Designing a minibinder for an HTH crp-type domain-containing protein

The target is an HTH crp-type domain-containing protein from a Gammaproteobacteria bacterium.

Target sequence: MLAASRKLTADVKSLALQDVYGRVANVLMDLAEERGDGTLFIPEKLTQQDIADRVGASREMVARILKDLTIGEYIRFEGRHIVINTRLPAKY

Starting binder, the first baseline: EDDEEIIRIVNYMKTIVWLIMDDLEDEEEEGPGSPESRERRLRARQIIILLMRIVKRILRRREGGGSERARRELEELFRFLRDIWEEFFGEED

Predicted starting complex, target first:
Amino acid sequence: MLAASRKLTADVKSLALQDVYGRVANVLMDLAEERGDGTLFIPEKLTQQDIADRVGASREMVARILKDLTIGEYIRFEGRHIVINTRLPAKY
Amino acid sequence: EDDEEIIRIVNYMKTIVWLIMDDLEDEEEEGPGSPESRERRLRARQIIILLMRIVKRILRRREGGGSERARRELEELFRFLRDIWEEFFGEED
């Protein structure tokens, strides 16, 4: 019961974040520039607050989205810079 | 495959490190002293220690097998974690 309750709570929070995911993806794609190796590189040193401000979300929400994008293999980090491995999903 | 799984783990840990570095630099801009800043710094310290322990455990477990690429990625991540530890927490006993 406790494990199932925690999973349900996490699932509800994830569903409530769906449009924020799309807004974050759009911000990252707008800032990205194609590098010589074909990857998409964001030259700006973004912060969690920078992204949060642009998409109208909390820092915690942005942190979660960046972790999820990493798990999905859409982004990675090279030092302080975000690198986009593939086109980001615009989920709704 | 083991190599792809290890690379995914390394990339995830790098994301966590980026978030931590951002939080630590944010504290410096706001100035030290708020309870929230101290809590974030303590949490960052604990997470860095945990990540270093996890990387060492993975390296030890894979010593007799696994590819050199995965091992190299893990060793580079460990050095990065150690450098961050020394930069932000290095004078602490």
């Amino acid at each position: 019961m406790l494990a199932a309750s925690r999973k349900l709570t996490a699932d509800v929070k994830s569903l409530a974040l769906q449009d924020v995911y799309g807004r974050v993806a759009n911000v990252l794609m707008d800032l990205a520039e194609e590098r010589g190796d074909g990857t998409l590189f964001i030259p700006e040193k973004l912060t969690q607050q920078d992204i949060a401000d642009r998409v109208g979300a909390s820092r915690e929400m942005v942190a979660r989205i960046l972790k999820d994008l990493t798990i999905g293999e859409y982004i990675r980090f090279e030092g302080r810079h975000i690198v986009i491995n593939t086109r980001l999903p615009a989920k709704y | 495959e083991d190599d792809e799984e290890i690379i995914r783990i390394v990339n995830y840990m790098k994301t966590i490190v980026w978030l931590i570095m951002d939080d630590l630099e944010d504290e410096e801009e706001e100035g030290p002293g708020s309870p929230e800043s101290r809590e974030r710094r303590l949490r960052a310290r604990q997470i860095i220690i945990l990540l270093m322990r996890i990387v060492k455990r993975i390296l030890r477990r894979r010593e007799g097998g696994g590819s050199e690429r995965a091992r190299r990625e893990l060793e580079e991540l460990f050095r990065f974690l150690r450098d961050i530890w020394e930069e932000f927490f290095g004078e602490e006993d």

Every structure and binding outcome here is computed rather than measured.

Is Trp18Ala in the binder likely to strengthen binding? No, it probably weakens it greatly. Trp18, in the first helix, lies against the target's Leu46, Thr47, Gln48, Leu66, Phe77 and Arg80, and hydrogen bonds to the Arg80 backbone. With alanine, no reliable complex emerges, suggesting that this baseline depends on the large ring.

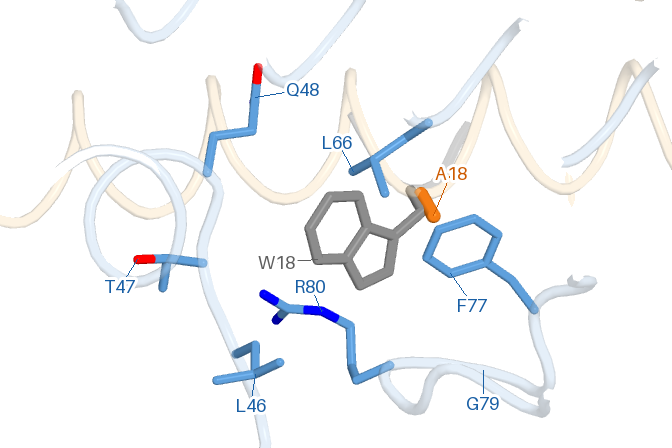
Trp18Ala near target Gln48, Leu66, Phe77 and Arg80, with the old side chain gray, the new one orange and target residues blue. Only one of the repeated predictions is pictured each time, with dashes for its possible hydrogen bonds; the description keeps to bonds found in a majority of the models.

Gain, loss or no change from Leu19Phe? A predicted loss. Leu19, also in the first helix, nestles against the target's Gln48, Ala63 and Lys67. Phenylalanine keeps these contacts and reaches Leu66 and Phe77, but binder Tyr12 loses target Lys67 and Ile71, and binder Thr15 loses Lys67. The bigger ring may push its neighbours off the surface.

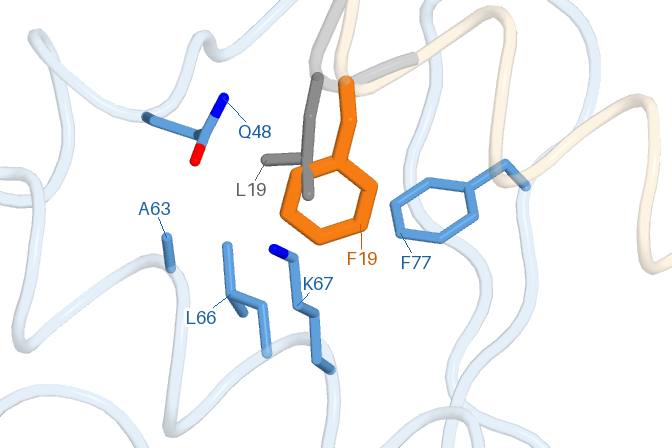
Leu19Phe among target Gln48, Ala63, Leu66, Lys67 and Phe77.

What are Lys14Val and Thr15Asn together expected to do to binding? They should impair it severely, and the design cannot be placed with confidence. Binder Lys14 only grazes target Phe77, whereas Thr15 rests against Lys67, Thr70 and Phe77 and hydrogen bonds to Thr70. Asparagine lacks threonine's methyl group and may fit poorly, though either change could be responsible.

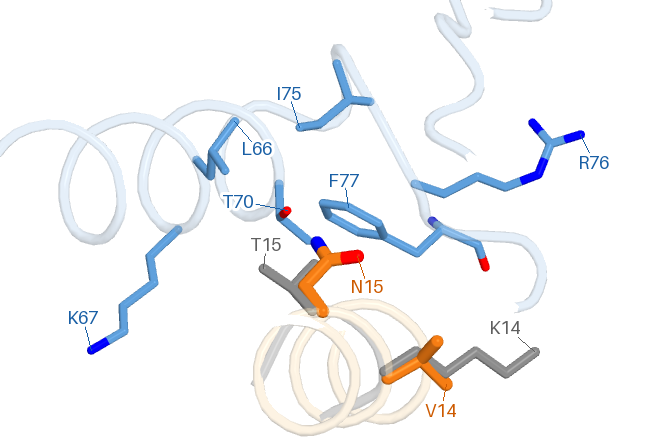
Thr15Asn and Lys14Val near target Lys67, Thr70 and Phe77.

Assume Tyr12Arg, Lys14Leu, Asp22Asn and Asp23Ser are introduced. Is binding predicted to drop? Yes, steeply, with no dependable bound position. Binder Asp22 and Asp23 both hydrogen bond to target Gln48, and Asp23 forms a salt bridge with Arg59. The design removes their negative charges and puts a positive one at position 12, beside target Lys67. Both moves plausibly suit this basic surface poorly.

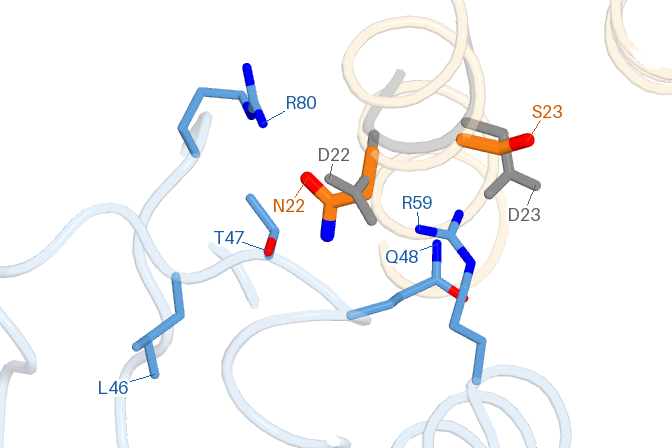
Asp22Asn and Asp23Ser near target Thr47, Gln48 and Arg59.

Is Tyr12Leu alone likely to strengthen binding? No, it probably weakens it. The binder's tyrosine covers target Lys67 and Ile71 from the first helix. Leucine is hydrophobic too, but may be too short to replace a flat ring across these side chains. The modelled complex is too uncertain to confirm this.

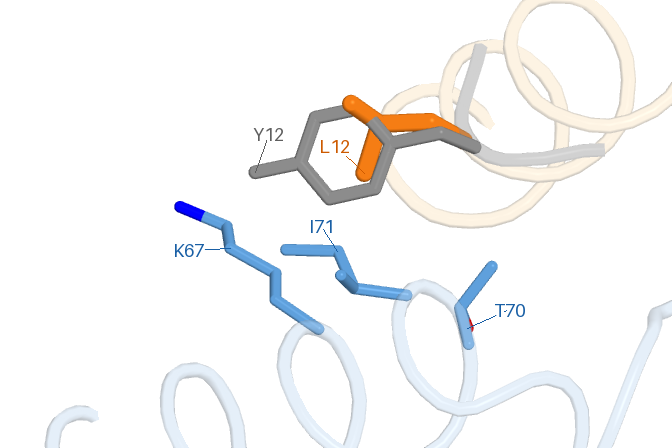
Tyr12Leu beside target Lys67, Thr70 and Ile71.

Gain, loss or no change from Leu19Tyr? A large predicted loss, leaving no convincing complex. Tyrosine brings a ring and a polar hydroxyl to the spot that leucine fills between target Gln48, Ala63 and Lys67. With phenylalanine also faring worse, the site seems to prefer a compact hydrophobic side chain.

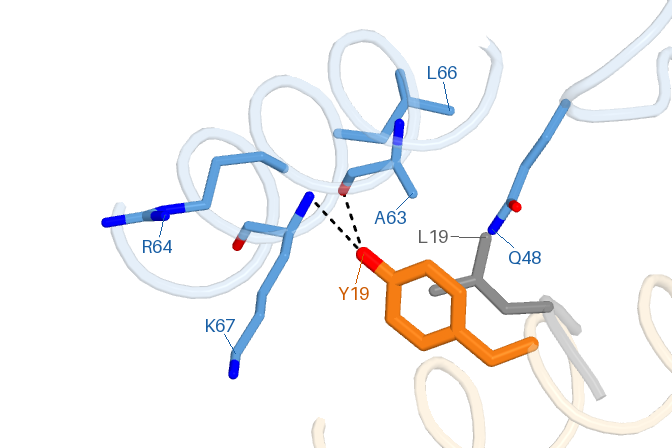
Leu19Tyr among target Gln48, Ala63, Leu66 and Lys67.

What should Asn11Phe, Lys14Arg, Asp22Leu and Glu25Ala do to binding? They are predicted to impair it badly, and the binder's placement becomes uncertain. Binder Asn11 and Lys14 only skim the target. Leucine, however, cannot make Asp22's side-chain hydrogen bonds to target Gln48, nor alanine Glu25's salt bridge to Arg80. Those losses are plausible causes, though neither is tested alone.

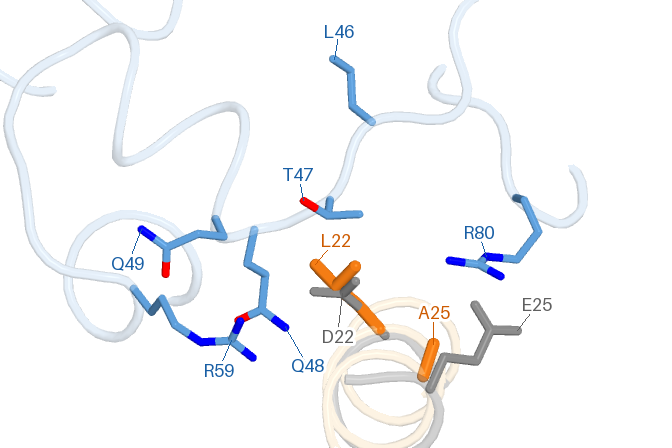
Asp22Leu and Glu25Ala near target Gln48, Arg59 and Arg80.

Suppose Trp18Ala is paired with Trp85Tyr. Is binding predicted to drop? Yes, sharply, again without a trustworthy complex. Trp85 sits in the binder's third helix and has no lasting target contact. Trp18Ala alone is similarly damaging in this baseline, so the tyrosine apparently does nothing to make up for it.

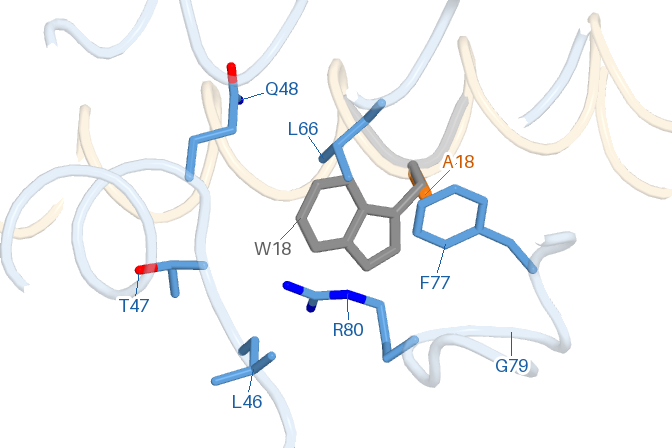
Trp18Ala near target Leu46, Leu66, Phe77 and Arg80.

Are Glu4His and Asp26Tyr likely to strengthen binding? Yes, and by a large predicted margin. Near the start of the first helix, Glu4 has no steady partner, whereas histidine hydrogen bonds to the target's Glu73. At the far end, Tyr26 trades a salt bridge for packing against target Arg59, and between them binder Ile16 gains contact with Lys67. Removing an acid near an acid and laying a ring against arginine could each help. Both changes enter the baseline.

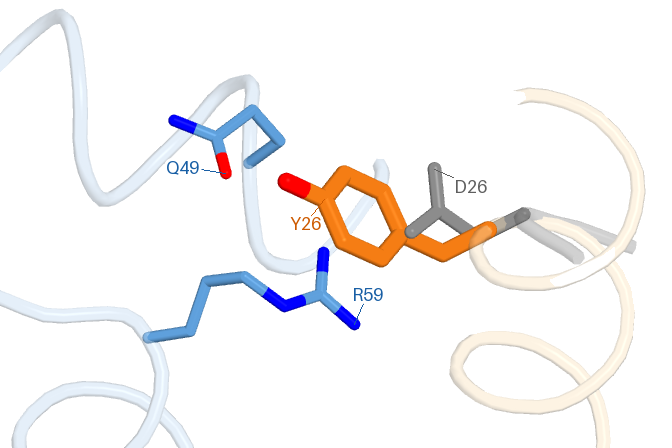
Asp26Tyr beside target Gln49 and Arg59.

Gain, loss or no change from Asn11Gln, Trp18Glu, Leu19Glu and Phe80Trp? A heavy predicted loss, with no reliable pose. Binder Asn11 touches target Arg76, and binder Phe80, in the third helix, touches Gly79. The likelier trouble is at positions 18 and 19, where charged glutamates would face target Ala63, Leu66 and Phe77, which offer little to replace the water they must shed.

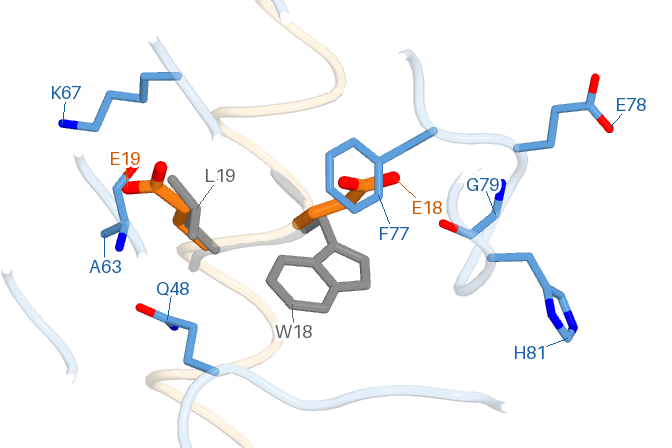
Trp18Glu and Leu19Glu near target Gln48, Ala63, Lys67 and Phe77.

What is Ile16Asp expected to do to binding? It should leave it about unchanged, so the baseline keeps isoleucine. Ile16, in the first helix, leans on target Lys67, which aspartate only brushes. Binder Tyr12 also loses Lys67, and binder Arg8 its salt bridge to target Glu73. These contacts seem dispensable here, or a negative charge near the lysine may compensate.

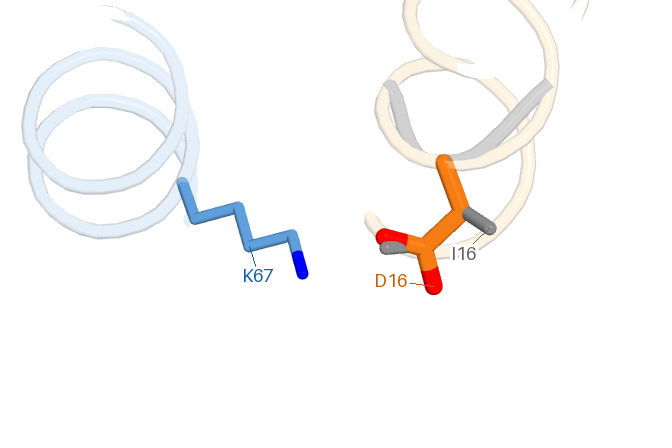
Ile16Asp beside target Lys67.

Assume Met21Ala is introduced. Is binding predicted to drop? No, it is predicted to rise, and the change joins the baseline. Met21 presses against target Arg80 from the first helix, while alanine makes only faint contact. The contacts do not explain the gain, though alanine favors helices and may leave the arginine more room.

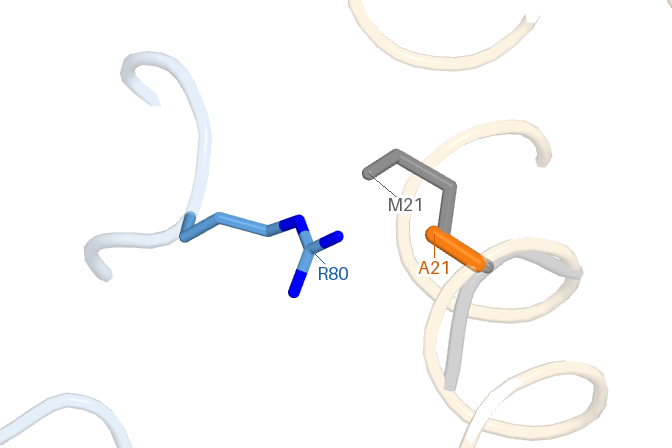
Met21Ala beside target Arg80.

Are Asn11Gln and Asp22Tyr likely to strengthen binding? No, they probably weaken it greatly, and no bound arrangement is convincing. Binder Asn11 lightly touches target Thr70 and Arg76. Asp22 contacts Thr47, hydrogen bonds to Gln48 and, in this baseline, pairs with Arg59. A bulky, neutral ring would probably disrupt that network, although the glutamine may contribute.

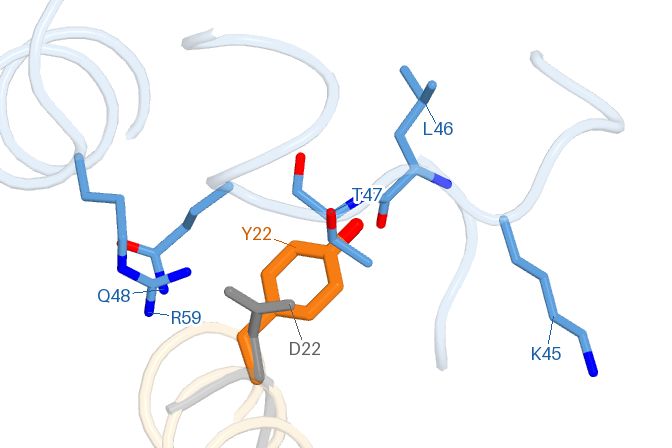
Asp22Tyr near target Thr47, Gln48 and Arg59.

Gain, loss or no change from Lys14Tyr with Tyr26Val? A large predicted loss. The binder's new Tyr14 only skims target Phe77 and Gly79, while Val26 scarcely reaches Arg59, which the tyrosine packed against. Valine is short and suits helices poorly, so it may be the cause, but the pair cannot be separated.

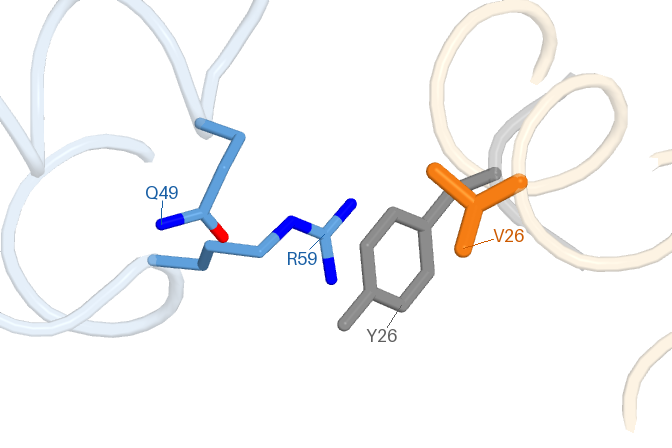
Tyr26Val beside target Gln49 and Arg59.

What should Glu73Arg in the binder do to binding? It is predicted to make little difference, and is not kept. Neither side chain steadily touches the target from this third-helix position, which probably explains why reversing the charge is tolerated.

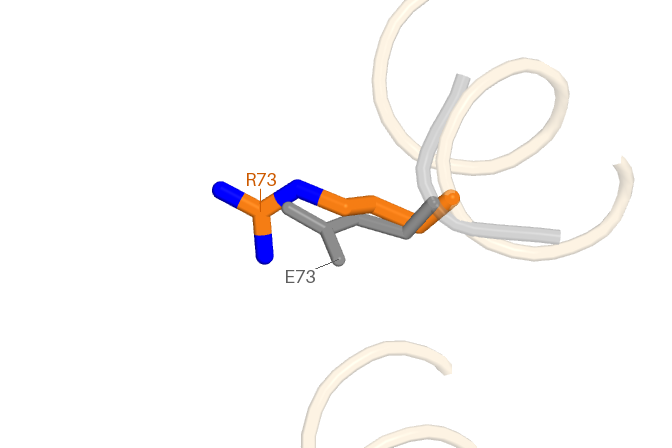
Binder Glu73Arg, with no target residue close enough to draw.

Suppose Lys14Glu, Asp22Glu, Glu25Asp and Phe80Trp are introduced. Is binding predicted to drop? Yes, a long way, and the pose becomes doubtful. Binder positions 22 and 25 keep their charge but change length, which could misalign them with target Gln48, Arg59 and Arg80. The new acid near target Phe77 or the larger ring against Gly79 could also be responsible.

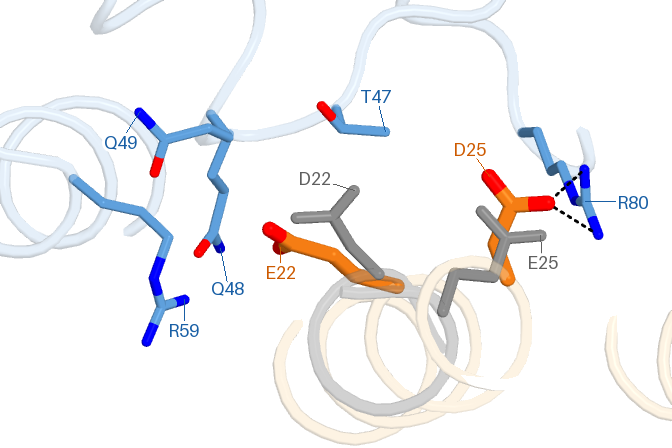
Asp22Glu and Glu25Asp near target Gln48, Arg59 and Arg80.

Is Phe88Leu likely to strengthen binding? No, it is probably neutral, and the baseline stands. Both side chains just graze target Arg80 from the third helix, and although binder Ile84 gains contact with that arginine, position 88 appears peripheral.

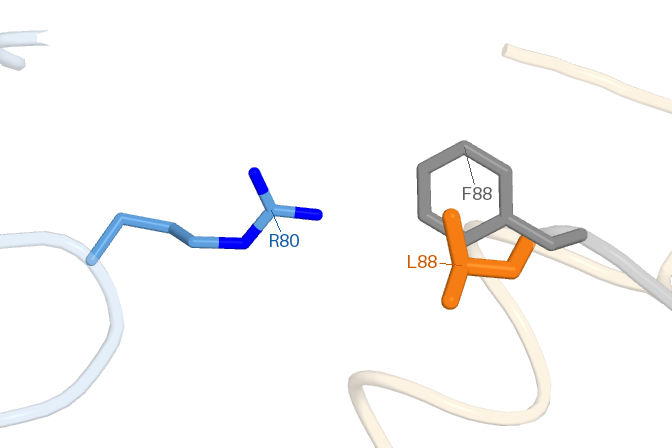
Phe88Leu beside target Arg80.

Gain, loss or no change from Tyr12Leu, Trp18Ala, Arg62Tyr and Glu87Gln? A large predicted loss, with no credible complex. Binder Arg62, in the second helix, has no regular target contact. The other changes remove the rings at positions 12 and 18, each costly to lose in the starting binder, and Glu87's salt bridge to target Arg80. Their combined loss may be too much.

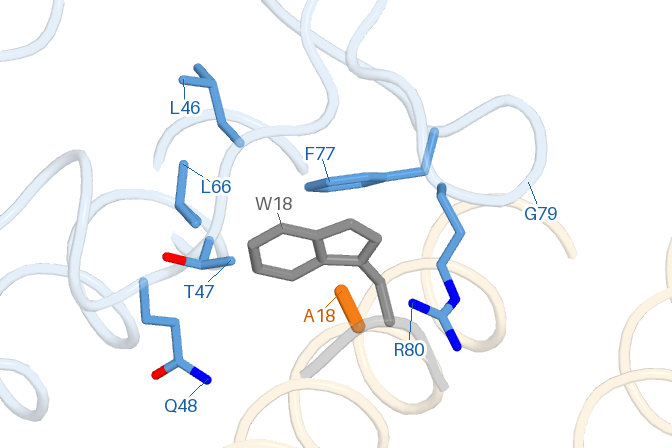
Trp18Ala near target Thr47, Gln48, Leu66 and Phe77.

What are Glu1Met, Lys14Ala, Trp18Ala and Glu73Arg expected to do to binding? They should enhance it, and all four enter the baseline. Met1 stays clear of the target, Ala14 grazes target Phe77, and Ala18 keeps only Phe77 of tryptophan's partners. Binder Arg73 approaches target Arg76, a like charge. Binder Asp22 swaps its salt bridge from target Arg59 to Arg80 and loses a hydrogen bond to Gln48, while Glu87 lets go of Arg80. Binder Asn11 and Ala21 settle against target Arg76 and Arg80 respectively. This rearrangement may compensate for the missing ring, but the contacts do not clearly explain the gain, and no single change can take credit.

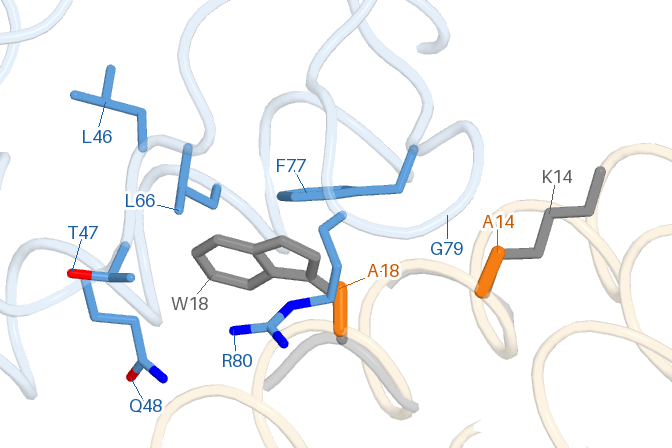
Trp18Ala and Lys14Ala near target Leu66, Phe77 and Arg80.

This last design is the best overall, with a confidently modelled interface and far better predicted binding than the start. It carries Glu1Met, Glu4His, Lys14Ala, Trp18Ala, Met21Ala, Asp26Tyr and Glu73Arg.

Final binder: MDDHEIIRIVNYMATIVALIADDLEYEEEEGPGSPESRERRLRARQIIILLMRIVKRILRRREGGGSERARRRLEELFRFLRDIWEEFFGEED

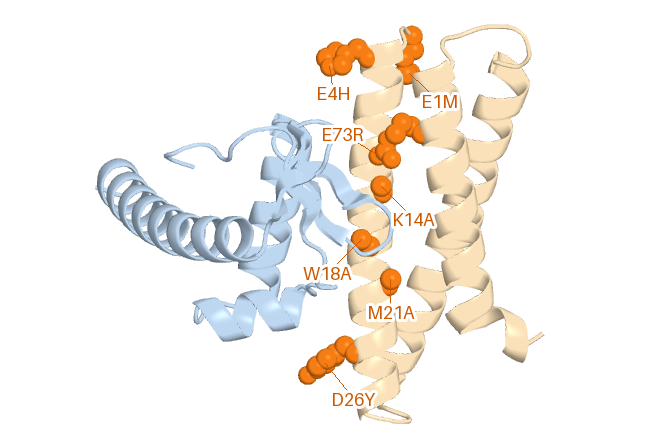
The final complex, with the target pale blue, the binder pale orange and side chains that differ from the start as orange spheres.

The predictions favor a binder whose first helix carries most of the interface. They prefer an aromatic ring at binder position 12 over target Lys67 and Ile71, leucine at 19 against Gln48, Ala63 and Lys67, and a small residue at 21 beside Arg80. The best design also keeps Thr15, hydrogen bonded to target Thr70, and acids at 22, 23 and 25 that meet target Lys45, Gln48, Arg59 and Arg80, although these residues are only ever changed in combinations. His4, facing target Glu73, and Tyr26 are favored as a pair, though Tyr26 is not among the final model's main contacts.

The predictions discourage rings at binder position 19, leucine at 12 and, less certainly, charges at 18 and 19 or changes to the charge or length of those acids. Position 18 depends on context: removing tryptophan is very costly in the starting binder, yet alanine belongs to the best design, so each change needs judging alongside its neighbours.